Nanobody design against a RelE/ParE family toxin

The target was a type II toxin-antitoxin system RelE/ParE family toxin from Bacillales.

Target sequence: MNRSIIWLPTVRAKLIQFRSERFTPEETFDFISQVVLEVEDYLMNPIIGKTYMEEFGEYKGITRIVVKKFRIYFEQVDGVFTIVALLFPGEK

Starting nanobody, numbered sequentially rather than by an antibody scheme: DVQLVESGGGLVQPGGSLRLSCAASGFTFSDYGMGWFRQAPGKEREFIGAIEWSGGSTYYADSEQGRFTISRDNSKNTLYLQMNSLRPEDTAVYYCAKGRTWTFGPRGGDGYNYWGQGTLVTVSS

Structure prediction before any mutation:
């Protein structure tokens, strides 16, 4: 079964705006790129690790994974994973 | 097949400018981030900068200090590097690289899965 990953443009825009008081700009860009790579490796692996269905709030009923404390919400149809939302570490 | 072909290198005097191009084929160019790297003789490959899939955001190594500009034209499948105020220490082979994803690859190059053959830039009197 072929797998593919689509990141909604709004999710892309939100992720590249991530900042932390603990990171230099250079460290931030490396960190963002690593988050994306890890999410894609996670979802492209035929044995997907631990996932959760969100039980509350705006993303109720949507499956999530956690990568580097980011909550990544996605939908899957016929091997196509669409990333529809992302929450920063500690974001509600 | 994925192909990346750099062009525009050559001999230029200190203080001069040069624009490099990278022609991409064999993939949907507008879906991927791209990067520029260089390698001077006897040195390790050095990150110059990167651009995300849309061209709306760019990132540059601190050492460039605003002298270089990365852009892309998704309608022409082409990545560009504008280099200004060139110095002899900019002499190197310049490589474009295709990212694995829509965003920036890490500065060390691990997020890039295809590389061009390079174009030589020589900055000398």
């Amino acid at each position: 079964m072929n797998r593919s990953i689509i990141w909604l443009p709004t999710v892309r825009a939100k992720l590249i705006q991530f900042r932390s008081e603990r990171f230099t700009p250079e460290e931030t860009f490396d960190f963002i790129s690593q988050v994306v790579l890890e999410v894609e490796d996670y979802l492209m692996n035929p044995i997907i690790g631990k996932t959760y269905m969100e039980e509350f709030g705006e993303y109720k009923g949507i499956t999530r994974i956690v990568v580097k404390k980011f909550r990544i919400y996605f939908e899957q149809v016929d091997g196509v994973f669409t990333i529809v939302a992302l929450l920063f570490p500690g974001e509600k | 097949d994925v192909q990346l072909v750099e062009s525009g290198g050559g001999l230029v005097q200190p203080g001069g400018s040069l624009r490099l191009s990278c022609a991409a084929s064999g993939f949907t160019f507008s879906d991927y981030g791209m990067g520029w790297f260089r390698q001077a003789p006897g040195k390790e490959r050095e990150f110059i900068g990167a651009i995300e899939w849309s061209g709306g955001s760019t990132y540059y190594a601190d050492s460039e200090q605003g002298r270089f500009t990365i852009s892309r034209d998704n309608s022409k499948n082409t990545l560009y590097l504008q280099m200004n105020s060139l110095r002899p220490e900019d002499t190197a082979v310049y490589y474009c690289a295709k990212g694995r994803t829509w965003t920036f690859g890490p500065r060390g190059g691990d997020g890039y899965n295809y590389w061009g053959q390079g174009t030589l830039v020589t900055v000398s009197s």

All structures and binding outcomes here were computed, and none was checked by experiment.

Next to the starting nanobody, the variant with Trp53→Glu and Trp102→Met was predicted to bind far worse. Trp53 in CDR2 had rested against target Arg12, while Trp102 in CDR3 had sat among target Trp7, Arg12, Leu15, Ile16 and Val36. Without the two rings, the nanobody could not be placed reliably on the target. Lost nonpolar packing was a likely cause, though neither mutation could be blamed alone. The starting nanobody remained the working design.

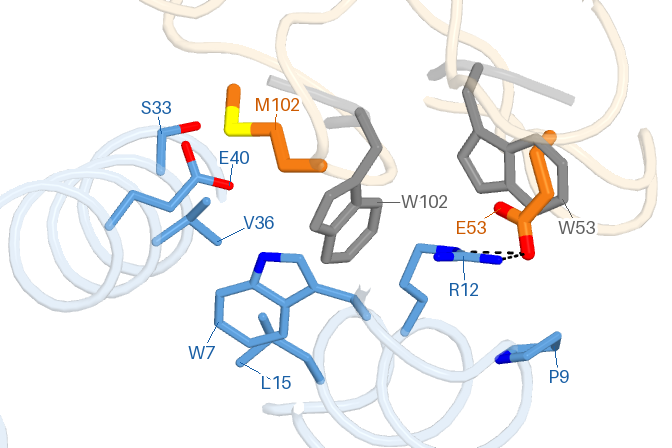
Trp53→Glu and Trp102→Met, with old side chains in gray, new ones in orange and target residues, including Trp7, Arg12, Leu15 and Val36, in blue. The close-ups each come from a single predicted structure, whose polar contacts are dashed; the text counts only contacts that most of the models share.

The outcome of Trp102→Glu alone was a large loss of predicted binding, with no dependable bound structure. The tryptophan had covered a mostly hydrophobic patch where a target strand meets helices. Glutamate would cover less of it, and burying a carboxylate there would probably be costly.

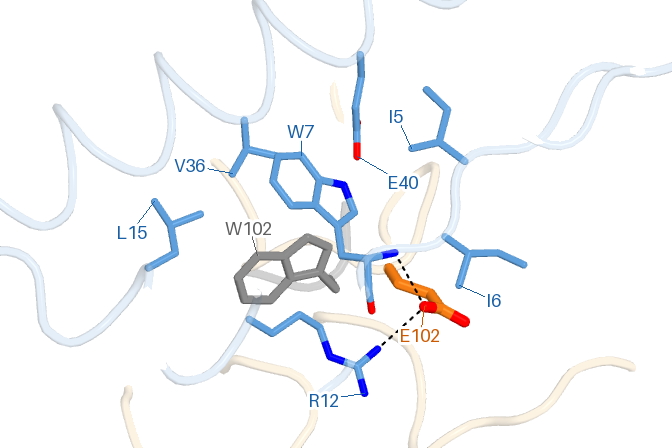
Trp102→Glu beside target Trp7, Arg12, Leu15, Val36 and Glu40.

Together, Phe104→Gln and Arg107→Asp compromised predicted affinity. In CDR3, Gln104 still touched target Phe29, but Asp107 gave up the arginine's salt bridges to target Glu26 and Asp30 and put a negative charge near the latter. Target Ser33 gained a hydrogen bond with binder Thr103 and lost contact with binder Pro106. Charge repulsion, the missing aromatic ring or both may have been responsible.

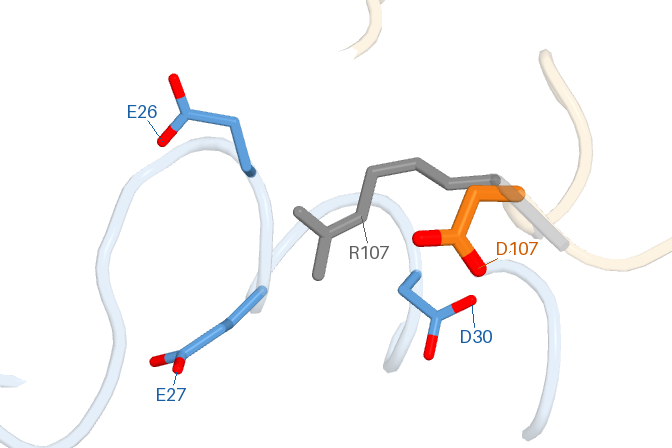
Arg107→Asp near target Glu26, Glu27 and Asp30.

Compared with the working design, the Trp102→Asn variant was modelled as a much poorer binder, and its position on the target was uncertain. Asparagine is neutral, so the trouble at this position seemed to go beyond charge. A small amide probably could not replace the broad indole against target Leu15, Ile16 and Val36.

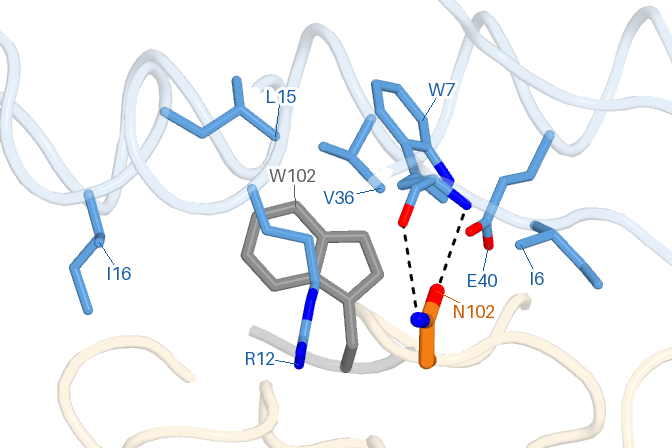
Trp102→Asn with target Trp7, Arg12, Leu15, Ile16 and Val36.

Combining Ser57→Pro with Trp102→Ser led to a steep fall in predicted binding, and no convincing complex emerged. Ser57 in CDR2 had only grazed target Ile16, whereas Trp102 had packed extensively. Losing the tryptophan was the likelier cause, although proline might also have distorted CDR2.

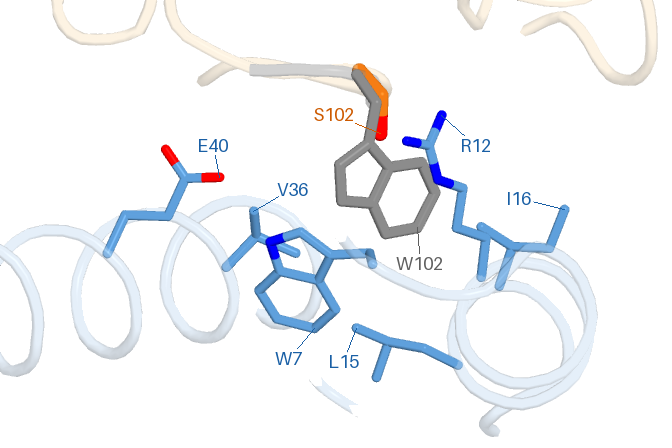
Trp102→Ser, laid onto the working design's pose, near target Trp7, Arg12, Leu15, Ile16 and Val36.

The Trp102→Tyr mutation severely weakened predicted affinity. Even with an aromatic replacement, the contacts around target Trp7, Arg12 and Val36 gave way to an unreliable pose. This suggested that the patch needed the size and shape of the indole, or tolerated tyrosine's hydroxyl poorly.

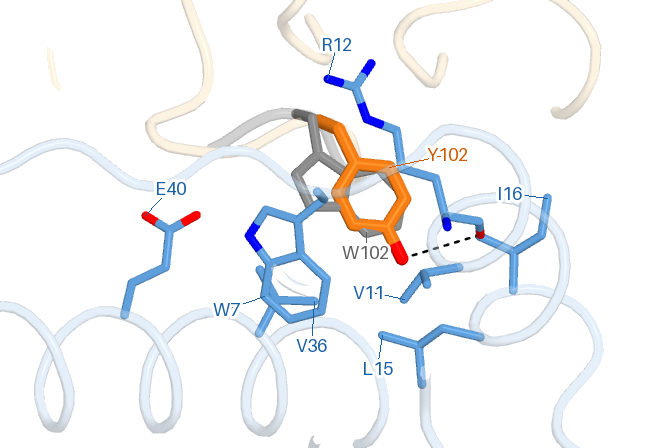
Trp102→Tyr among target Trp7, Arg12, Leu15, Ile16 and Val36.

Next to the working design, the Thr101→Arg variant was predicted to bind worse. This CDR3 threonine had touched target Val36. Arginine kept that contact, reached target Leu37 and formed salt bridges with target Glu40 and Asp41, while binder Thr103 and Phe104 also gained contacts. These additions did not explain the decline, though confining a long, flexible side chain may have carried a cost.

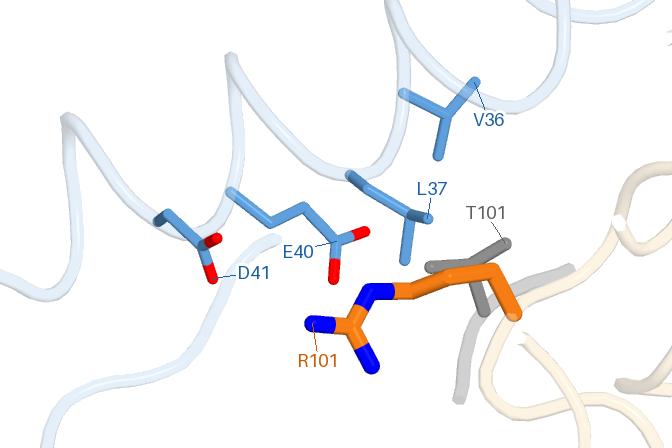
Thr101→Arg beside target Val36, Leu37, Glu40 and Asp41.

The result of Thr101→Ile was a loss of computed binding. Isoleucine lay against target Leu37 as well as Val36, but binder Arg107 lost its packing and backbone hydrogen bond with target Asp30. As both larger residues fared worse, the compact threonine may have suited the loop's shape better.

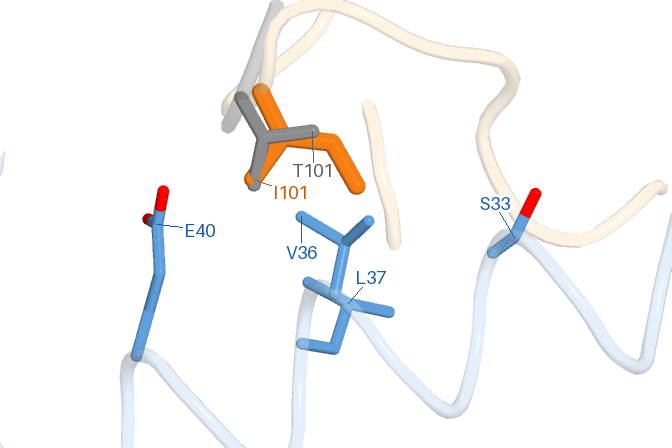
Thr101→Ile with target Ser33, Val36, Leu37 and Glu40.

The Gly99→Ser mutation boosted predicted affinity. Neither residue at this CDR3 position made lasting contact with the target, so direct contacts did not account for the gain. Serine allows fewer backbone conformations than glycine and may have steadied the loop. This variant became the working design.

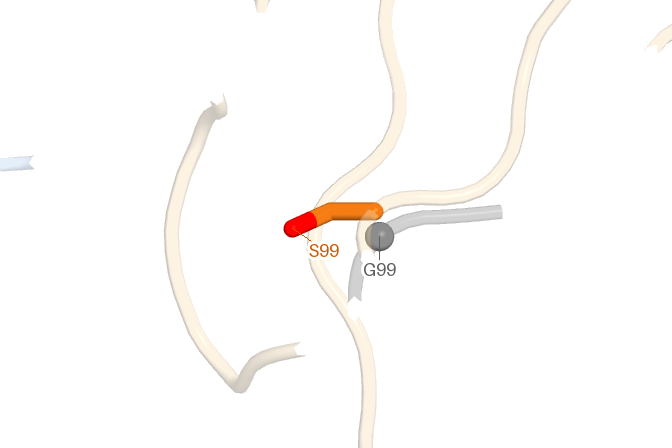
Gly99→Ser, with no target residue near enough to be drawn.

Against the new working design, the variant with Tyr59→Arg and Trp102→Leu was expected to bind far worse, and it had no trustworthy pose. Tyr59 in CDR2 had leaned on target Glu26 and Phe29, and Trp102 on target Trp7, Arg12, Ile16 and Val36. Leucine, although hydrophobic, was probably too small to stand in for tryptophan, but the loss of the tyrosine could also have contributed.

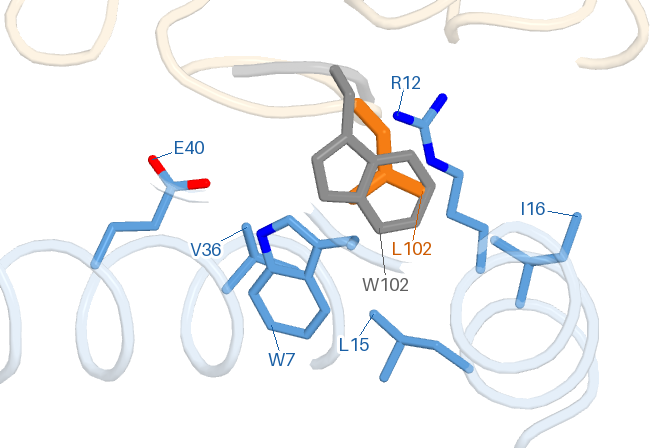
Trp102→Leu near target Trp7, Arg12, Leu15, Ile16 and Val36.

The outcome of Gly105→Gln was a large drop in predicted binding. The CDR3 glycine had only brushed target Ser33, whereas glutamine hydrogen-bonded to it and the nanobody shifted. New contacts included a salt bridge from binder Asp31 to target Arg12. However, binder Asp62 lost its packing and backbone hydrogen bond with target Glu26, and binder Arg100 lost a salt bridge to target Asp41. Glutamine may have been too bulky so close to the helix.

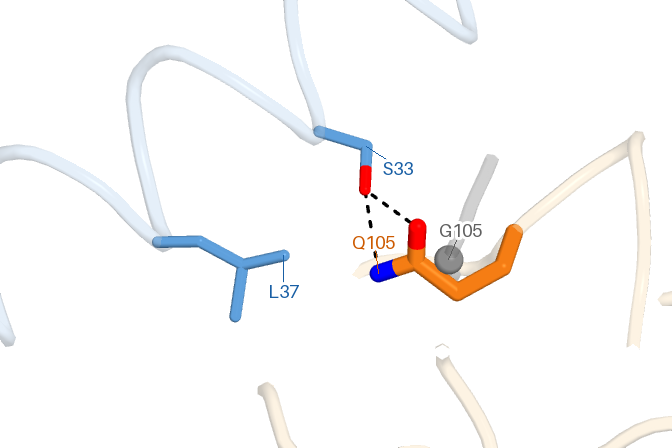
Gly105→Gln beside target Ser33 and Leu37.

The Pro106→Leu mutation left predicted affinity about the same. Proline in CDR3 had contacted target Ser33 and Leu37, while leucine met target Asp30, Ser33 and Gln34. Binder Trp102 also lost touch with target Ile16. The gains and losses apparently balanced, and the working design kept its proline.

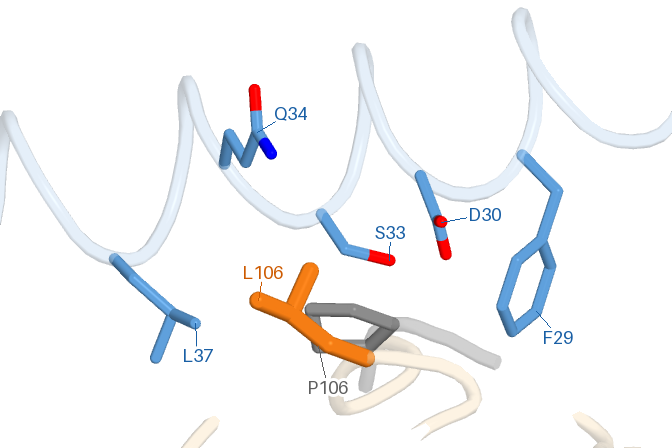
Pro106→Leu with target Asp30, Ser33, Gln34 and Leu37.

Relative to the working design, the Phe104→Leu variant was predicted to bind much more weakly. Phenylalanine had spanned target Ile16 and Phe29, but leucine reached only Phe29, and binder Asp62 lost its packing and backbone hydrogen bond with target Glu26. The flat aromatic ring probably filled this hydrophobic space better than a smaller, branched side chain.

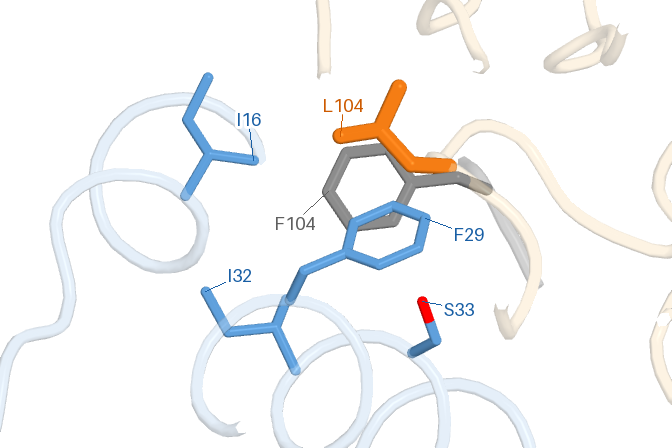
Phe104→Leu near target Ile16, Phe29, Ile32 and Ser33.

Pairing Ser57→Thr with Gly105→Ala brought a gain in predicted binding. Where serine had scarcely reached target Ile16, Thr57 packed against both Ile16 and Phe29. Ala105 made only glancing contact with target Asp30 and Ser33. The pose shifted, bringing binder Tyr59, Thr103 and Pro106 against target Pro25, Ser33 and Glu26, respectively. Binder Asp62 parted from target Glu26, losing a hydrogen bond but also a close approach of like charges. Better packing and less repulsion may both have helped, though neither mutation was tested alone. Both were carried forward.

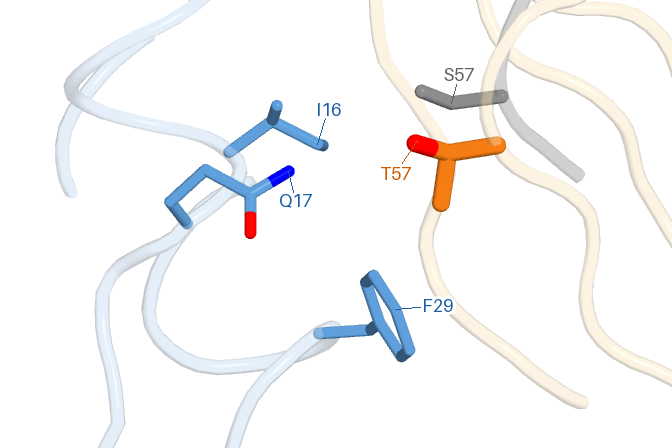
Ser57→Thr beside target Ile16, Gln17 and Phe29.

The Arg107→Asn mutation raised predicted affinity. In the shifted pose, arginine had packed and formed a salt bridge with target Glu26 but no longer paired with Asp30. Asparagine hardly touched Glu26, so the contacts left the improvement unexplained. The salt bridge may have been worth less than the cost of desolvating and ordering the arginine. Asn107 joined the working design.

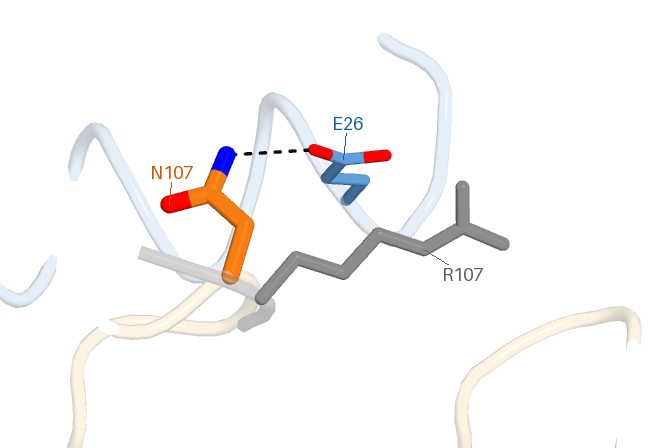
Arg107→Asn near target Glu26.

Next to the working design, the variant with Glu52→Lys and Thr57→Val was computed to bind far worse, and it could not be positioned with confidence. In CDR2, Glu52 had rested on target Ile16, and Thr57 on target Ile16 and Phe29. Lysine reversed a charge, while valine kept threonine's shape but removed its hydroxyl. Either could have unsettled the loop, and neither was kept.

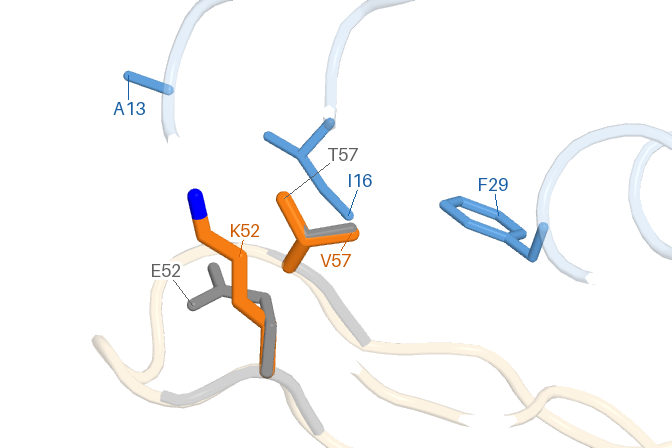
Glu52→Lys and Thr57→Val, laid onto the working design's pose, with target Ala13, Ile16 and Phe29.

The best design overall carried Ser57→Thr, Gly99→Ser, Gly105→Ala and Arg107→Asn. It had a confidently modelled interface and was predicted to bind far better than the starting nanobody.

Final sequence: DVQLVESGGGLVQPGGSLRLSCAASGFTFSDYGMGWFRQAPGKEREFIGAIEWSGGTTYYADSEQGRFTISRDNSKNTLYLQMNSLRPEDTAVYYCAKSRTWTFAPNGGDGYNYWGQGTLVTVSS

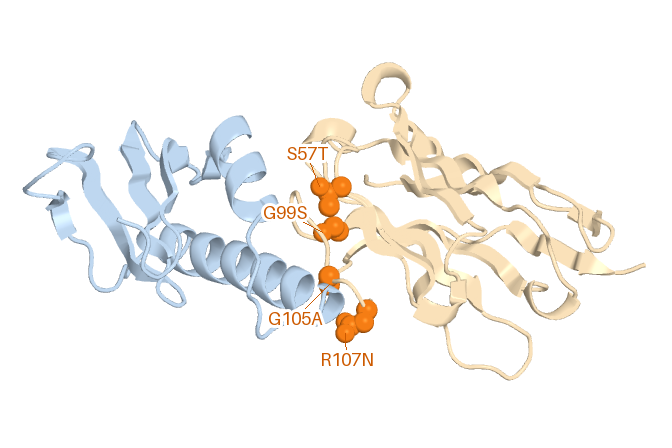
The final complex, with the target in pale blue, the nanobody in pale orange and the side chains that differ from the start as orange spheres.

The predictions favored a binder that covered the target's hydrophobic surface with aromatic side chains from CDR3. Foremost was Trp102, set against target Trp7, Arg12, Leu15, Ile16 and Val36, and every variant lacking it fared far worse. Phenylalanine was preferred at binder position 104, against target Phe29. In the final model, binder Thr101, Thr103 and Pro106 lined the target helix from Glu26 to Leu37. Binder Glu52, Thr57 and Tyr59 together covered target Ile16, Pro25, Glu26 and Phe29, while target Arg12 packed against binder Trp53 and formed a salt bridge with binder Asp31.

Around that core, the predictions favored compact binder residues: serine at 99, threonine at 101, neutral asparagine at 107, and threonine at 57 together with alanine at 105. Position 106 accepted leucine about as well as proline. Changes to avoid were larger side chains at 101, glutamine at 105, leucine at 104, and the pairings of Gln104 with Asp107 and Lys52 with Val57. An added salt bridge or hydrogen bond was, by itself, a poor guide to predicted binding.